The target is a bacterial DinB-like domain-containing protein.

Target sequence: MTTSQLLGVHLQQLITGPNLTGSHLSQHLDDVSVNEAITSLYGLNSIAQLVFHIHYYINAVGDVLEGKPLLAKDSLSFNVPLINTEAAWQLQKEQLYAATHRCAQLAKDFPQEKLKEDFVVEKYGSYEHNLVGLLEHSHYHFGQMVIIKKILRAQVK

Starting binder sequence: MPDPNTLEGRLFRIQIYGVVLALERYGFSRDEVVRALQTDDDEHIPVAERSARVLAKNPPRWPPFRR

Structure prediction before any mutation:
Amino acid sequence: MTTSQLLGVHLQQLITGPNLTGSHLSQHLDDVSVNEAITSLYGLNSIAQLVFHIHYYINAVGDVLEGKPLLAKDSLSFNVPLINTEAAWQLQKEQLYAATHRCAQLAKDFPQEKLKEDFVVEKYGSYEHNLVGLLEHSHYHFGQMVIIKKILRAQVK
Amino acid sequence: MPDPNTLEGRLFRIQIYGVVLALERYGFSRDEVVRALQTDDDEHIPVAERSARVLAKNPPRWPPFRR
Repeated sequence: MTTSQLLGVHLQQLITGPNLTGSHLSQHLDDVSVNEAITSLYGLNSIAQLVFHIHYYINAVGDVLEGKPLLAKDSLSFNVPLINTEAAWQLQKEQLYAATHRCAQLAKDFPQEKLKEDFVVEKYGSYEHNLVGLLEHSHYHFGQMVIIKKILRAQVK
Repeated sequence: MPDPNTLEGRLFRIQIYGVVLALERYGFSRDEVVRALQTDDDEHIPVAERSARVLAKNPPRWPPFRR
């Protein structure tokens, strides 16, 4: 298995597993209601905001792998649209899952010999660095979502 | 455990240590955070609450292109 194939497999495993932890994102999100998803604890980001946020950067990295420009702005990474129905929440989850599958396929197909080349510009590091960084970022926020879900469920007797 | 000097070992650590590594800087034990992530019982709610507040104040370092 090449490095680019390995990175693509790990991107897909974030959503569908298996992971070495025995946990994966769709496992945790599939039983989250819209009301749970949009609740902000003490002004903290909601689960829905975090879903949008990781989706935003998965799309941005996928675009660069596909040869498109990097247009991401951090100020827009939490500009989630209004979500107030189960259907809208289900759509947000499905969009994350589809974007992750796309990015995983792009990573698997990415030329192995280009992984050490600059991701857009030298100061951003290599393609490999940014694929690993995207994975770390996504797992970080997955951990946040699990933590938030645990707190919300404890508040309901 | 996968060899930490390989890409596979680094990716394994990401699956377990991304949020855990961030929280260790702020005084959490690895074990208490992992249990908060992996159990549904109420014993770890105070850990979960403190973790959520710390993470909200201390975003991850990636991406390098935030500007």

The structures and outcomes described here are a model's predictions, and none has been verified by measurement.

## Design 1: Ala48 to Leu

Ala48, in the binder's fourth helix, rests against target Ile151. With Leu here, the predicted interaction benefits, and this design becomes the incumbent. Leu48 reaches target Ile147 and Lys150 as well as Ile151, while binder Asp40 gains a salt bridge to Lys150. The larger side chain probably covers a hydrophobic surface that a methyl group leaves exposed.

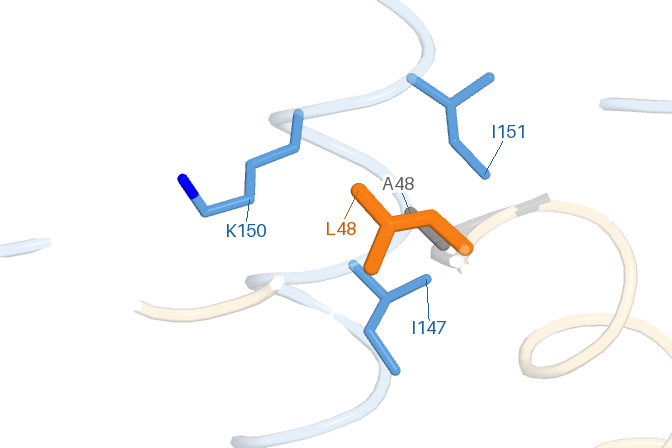
Ala48 to Leu beside target Ile147, Lys150 and Ile151, with the old side chain gray, the new one orange and target residues blue. Here and below, any dashes link polar atoms that lie close in one sampled model; the text goes by what most predictions agree on, which may be fewer bonds.

## Design 2: Ser51 to Ala

Ser51, one turn along the same helix, only grazes target Ile147. There is reason to expect that Ala makes binding neither stronger nor weaker, and the incumbent stands. Ala51 is just as marginal a contact, which suggests that the hydroxyl contributes little.

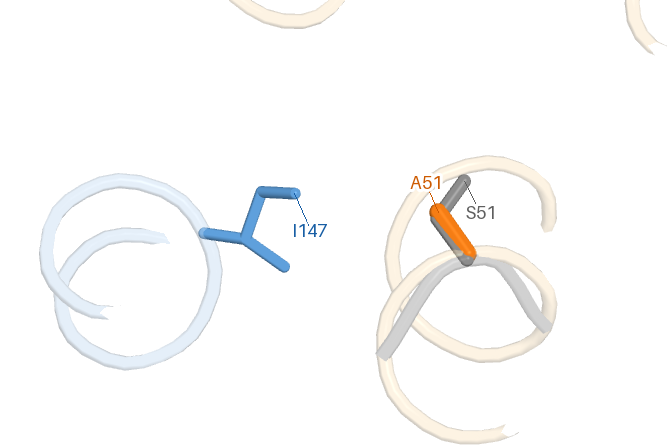
Ser51 to Ala beside target Ile147.

## Design 3: Leu55 to Ala

Leu55, also in the fourth helix, lies against target Tyr140 and Gln144, and its backbone hydrogen-bonds to Tyr140. This substitution tends to worsen predicted binding and is dropped. Ala55 keeps both interactions with Tyr140 but cannot reach Gln144, and binder Pro60 loses target His141. The shorter side chain probably leaves the site underfilled.

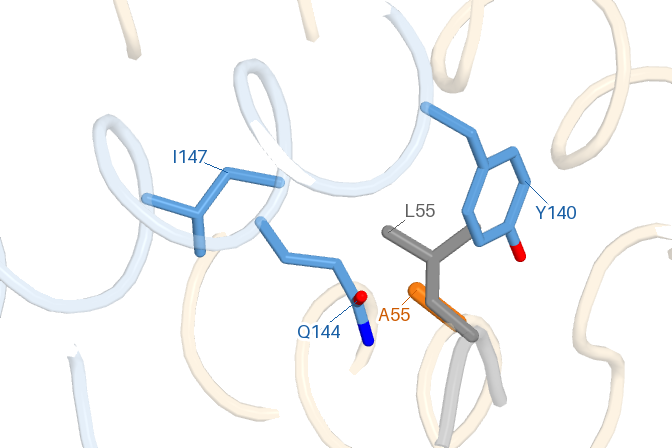
Leu55 to Ala with target Tyr140, Gln144 and Ile147.

## Design 4: Pro63 to Asn

Pro63, in the binder's C-terminal loop, sits against target Tyr57. The modelled interaction suffers with Asn, so Pro stays. Asn63 adds hydrogen bonds to target Tyr57 and Asp74, but binder Phe65 loses target Phe119 and Tyr124. Proline's rigidity may hold the loop in a shape worth more than the new polar contacts.

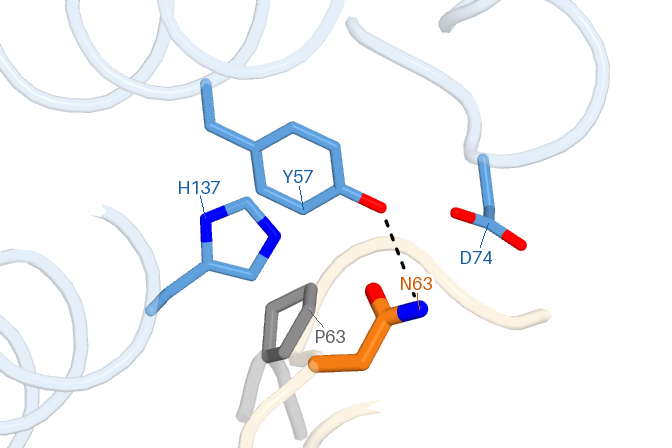
Pro63 to Asn with target Tyr57, Asp74 and His137.

## Design 5: Asn58 to Tyr

Asn58, earlier in that loop, hydrogen-bonds to target Tyr140 through its backbone. Tyr is expected to weaken binding and is not retained. The backbone bond survives, but the ring finds no partner, and binder Pro60 loses target His137. The added bulk may disturb the loop.

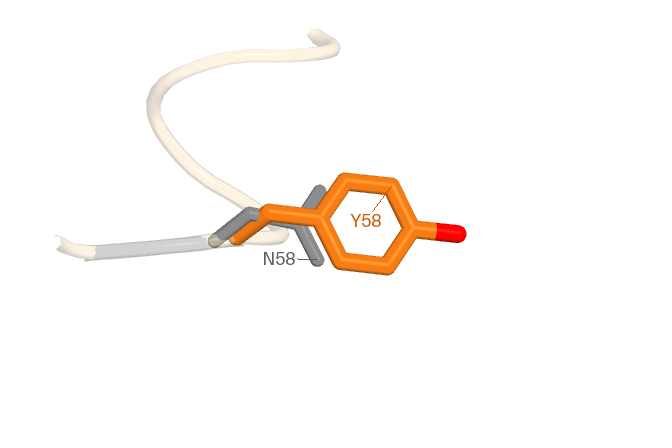
Asn58 to Tyr, with no target residue near enough to be drawn.

## Design 6: Leu55 to Met

Met replaces the leucine that contacts target Tyr140 and Gln144. It tends to worsen computed binding, and the incumbent stands. Met55 keeps the same partners, although binder Val19 loses Tyr140 and binder Glu8 loses target Leu6. Taken with the Ala result, this suggests that leucine's branched shape matters as well as its reach.

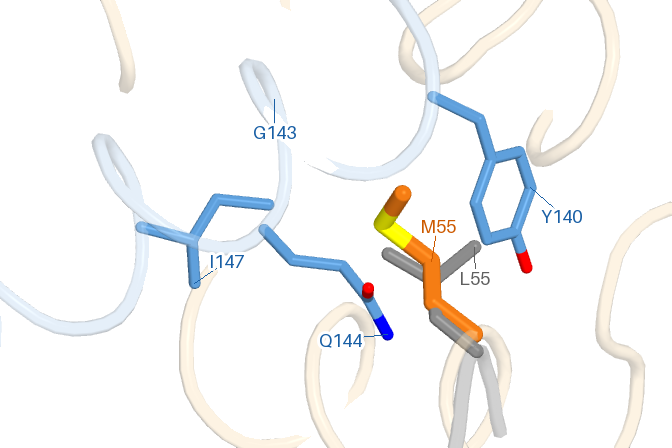
Leu55 to Met with target Tyr140, Gly143, Gln144 and Ile147.

## Design 7: Asp42 to Leu

Asp42, at the start of the fourth helix, brushes target Ala154. The predicted interaction is essentially unaffected by Leu, so Asp stays. Leu42 settles against Ala154, and binder Arg10 gains a salt bridge to target Glu136. Packing on so small a residue at the rim probably buries little surface.

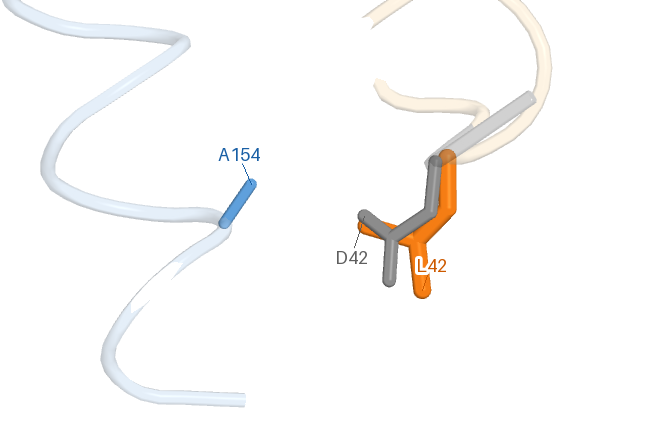
Asp42 to Leu beside target Ala154.

## Design 8: Arg66 to Lys

Arg66, near the binder's C-terminus, lies against target Asp74. Binding is expected to be about as strong with Lys, and the incumbent stands. Lys66 keeps both the contact and the positive charge, so either long, basic residue appears to serve.

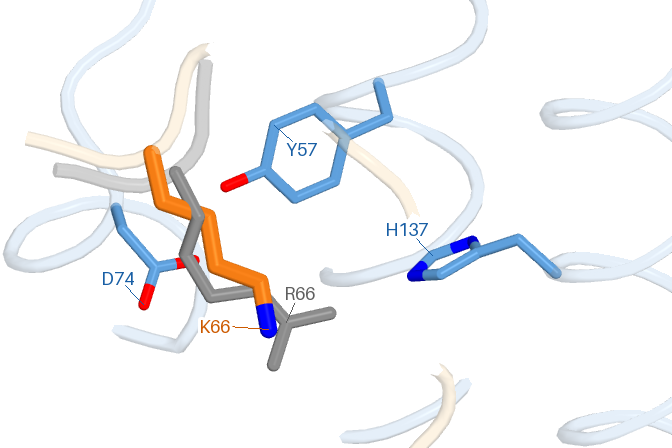
Arg66 to Lys with target Tyr57, Asp74 and His137.

## Design 9: Ser51 to Ile

Ile replaces the serine that skims target Ile147. This tends to worsen predicted binding and is dropped. Ile51 makes fuller contact with Ile147, but binder Val19 loses target Tyr140 and Gly143. Since Ala is tolerated, the likely difficulty is bulk, which may push the neighbouring binder helix off the target.

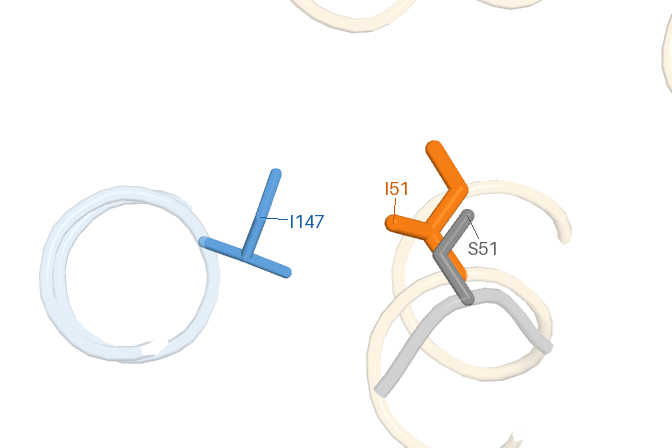
Ser51 to Ile beside target Ile147.

## Design 10: Ala36 to Val

Ala36, in the third helix, makes only glancing contact with target Lys150. The computed interaction suffers with Val, so Ala stays. Val36 adds no contact, while binder Ala22, Leu48 and Glu49 lose target Tyr140, Ile147 and Ile151, respectively. A β-branched residue may fit this helix poorly and shift its neighbours.

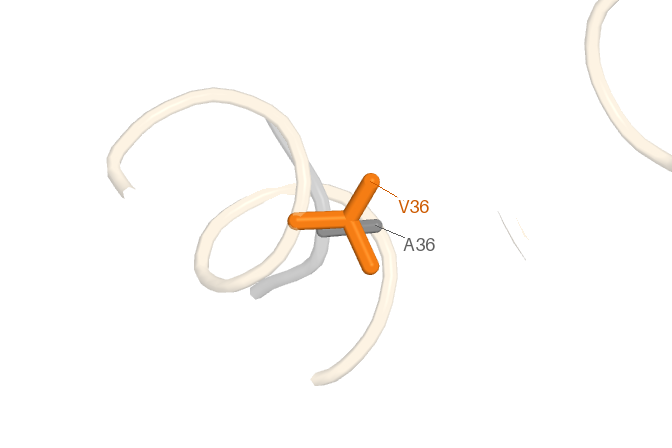
Ala36 to Val, with no target residue close enough to be shown.

## Design 11: Ile16 to Pro

Ile16, at the end of the first helix, rests on Leu20 and Thr21 in a target loop. Pro is expected to make binding neither stronger nor weaker and is not retained. Pro16 touches only Thr21, while binder Tyr17 gains a hydrogen bond to target Ser23 and packs against Phe142. These gains may offset the losses.

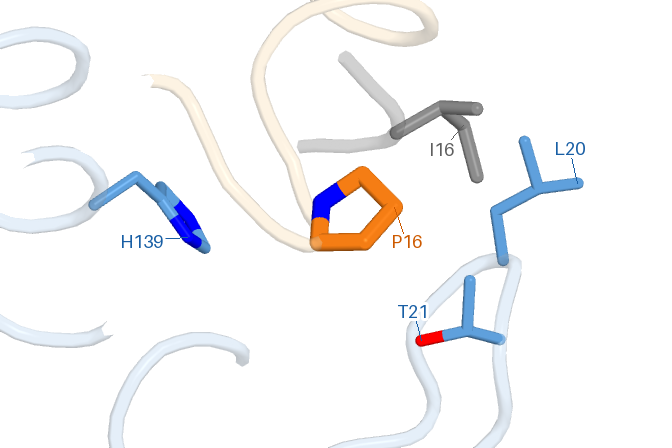
Ile16 to Pro with target Leu20, Thr21 and His139, the old binder laid onto the new pose.

## Design 12: Ile16 to Lys

Lys replaces the same isoleucine against target Leu20 and Thr21. It greatly improves predicted binding, and this design becomes the incumbent. Lys16 forms backbone-to-backbone hydrogen bonds with both residues. Binder Gln15 gains a hydrogen bond to target Gln13 and packing against His10, although binder Leu7 leaves the target's first helix.

The new bonds at position 16 involve the main chain, so they offer no evidence for a role of the charge. Lys may permit a backbone geometry that β-branched Ile hinders and that Pro, lacking an amide hydrogen, cannot fully use.

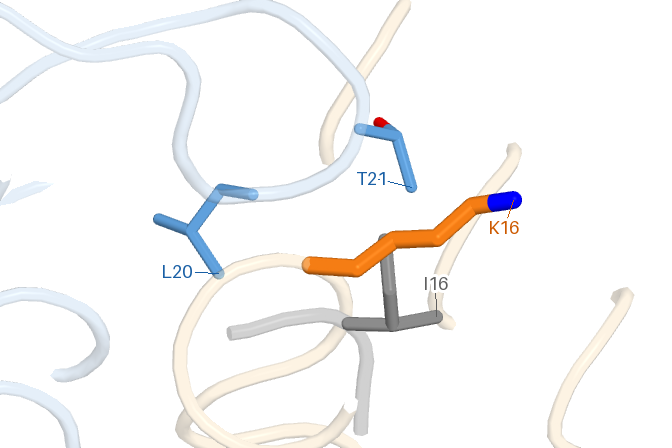
Ile16 to Lys with target Leu20 and Thr21.

## Design 13: Phe65 to Ile

Phe65, in the C-terminal loop, nestles among target Tyr57, Leu70, Phe119 and Tyr124. The modelled interaction is largely unaffected by Ile, and Phe stays. Ile65 keeps both tyrosines and exchanges the other partners for Ala72. This patch seems to accept an aliphatic side chain as readily as an aromatic one.

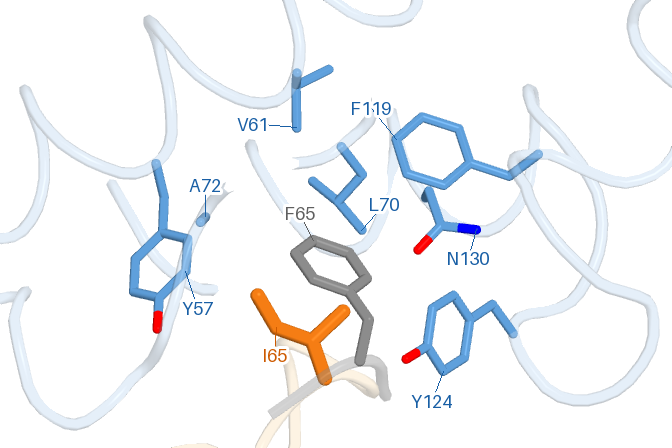
Phe65 to Ile with target Tyr57, Val61, Leu70, Ala72, Phe119, Tyr124 and Asn130.

## Design 14: Glu49 to Ala

Glu49, in the fourth helix, hydrogen-bonds to target Tyr42 and lies against Ile151. There is reason to expect similar binding with Ala, and the incumbent stands. Ala49 scarcely reaches either partner. The lost hydrogen bond is probably worth little because water can replace it.

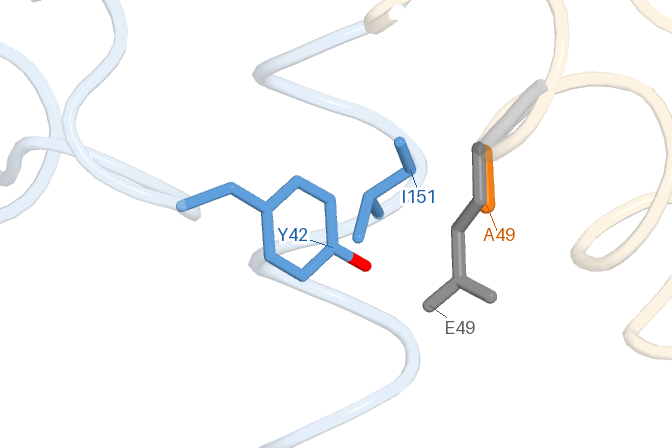
Glu49 to Ala with target Tyr42 and Ile151.

## Design 15: Asp42 to Phe

In the current incumbent, Asp42 forms a salt bridge with target Lys157. Phe tends to leave predicted binding alone and is not retained. Phe42 trades the salt bridge for packing against Ala154 and Lys157. As with Leu, the position appears too peripheral for its chemistry to matter much.

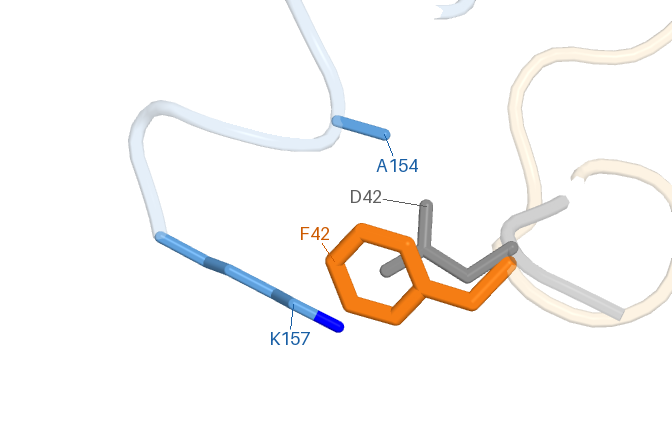
Asp42 to Phe with target Ala154 and Lys157.

## Design 16: Leu37 to Arg

Leu37, in the third helix, contacts target Leu20, and its backbone hydrogen-bonds to target Lys150. The predicted interaction suffers with Arg, so Leu stays. Arg37 lies against target Ile147 instead, and binder Gln15 loses its hydrogen bonds to target His10 and the Pro18 backbone. A positive charge probably suits these hydrophobic surroundings poorly, especially near Lys150.

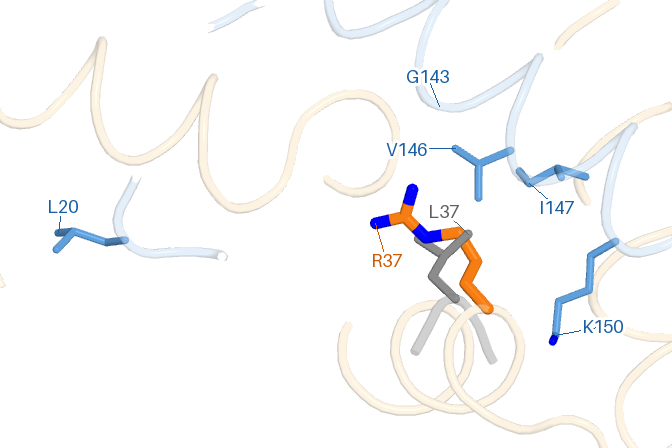
Leu37 to Arg with target Leu20, Gly143, Val146, Ile147 and Lys150.

## What the target asks of a binder

The best design combines Ala48 to Leu with Ile16 to Lys. It is predicted to bind far better than the starting design, with a confidently modelled interface.

Final binder sequence: MPDPNTLEGRLFRIQKYGVVLALERYGFSRDEVVRALQTDDDEHIPVLERSARVLAKNPPRWPPFRR

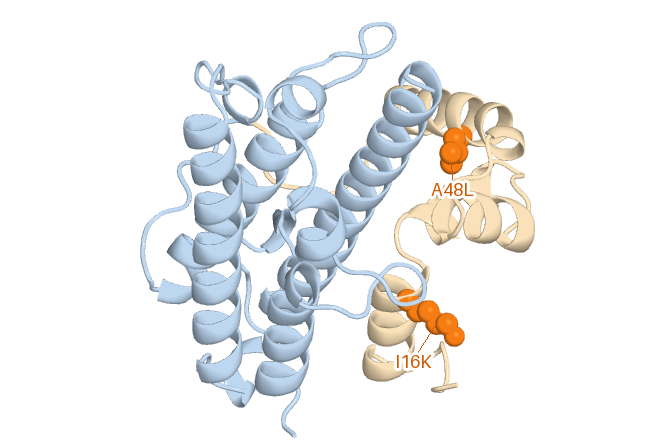
The final complex, with the target pale blue, the binder pale orange and the side chains that differ from the start as orange spheres.

At the target's Leu20 and Thr21 loop, the predictions favor main-chain pairing, which Lys achieves at binder position 16, beside the hydrogen bonds of Gln15. They also favor leucine at three binder positions: 37 against target Leu20, 48 against Ile147, Lys150 and Ile151, and 55 against Tyr140 and Gln144.

In the binder's C-terminal loop, they favor Pro63 and accept either hydrophobic residue tried at 65. Binder Trp62 lies among target Tyr57, Val61, Leu134 and His137, and binder Leu11, Ile14 and Val19 add further hydrophobic packing, although no substitution tests these four. Binder positions 42 and 49 are tolerant, and either Arg or Lys serves at 66.

The predictions argue against added bulk at binder positions 36, 51 and 58, a positive charge at 37, and a shorter or unbranched side chain at 55. A new local contact is not favored when it comes at the expense of packing elsewhere in the interface.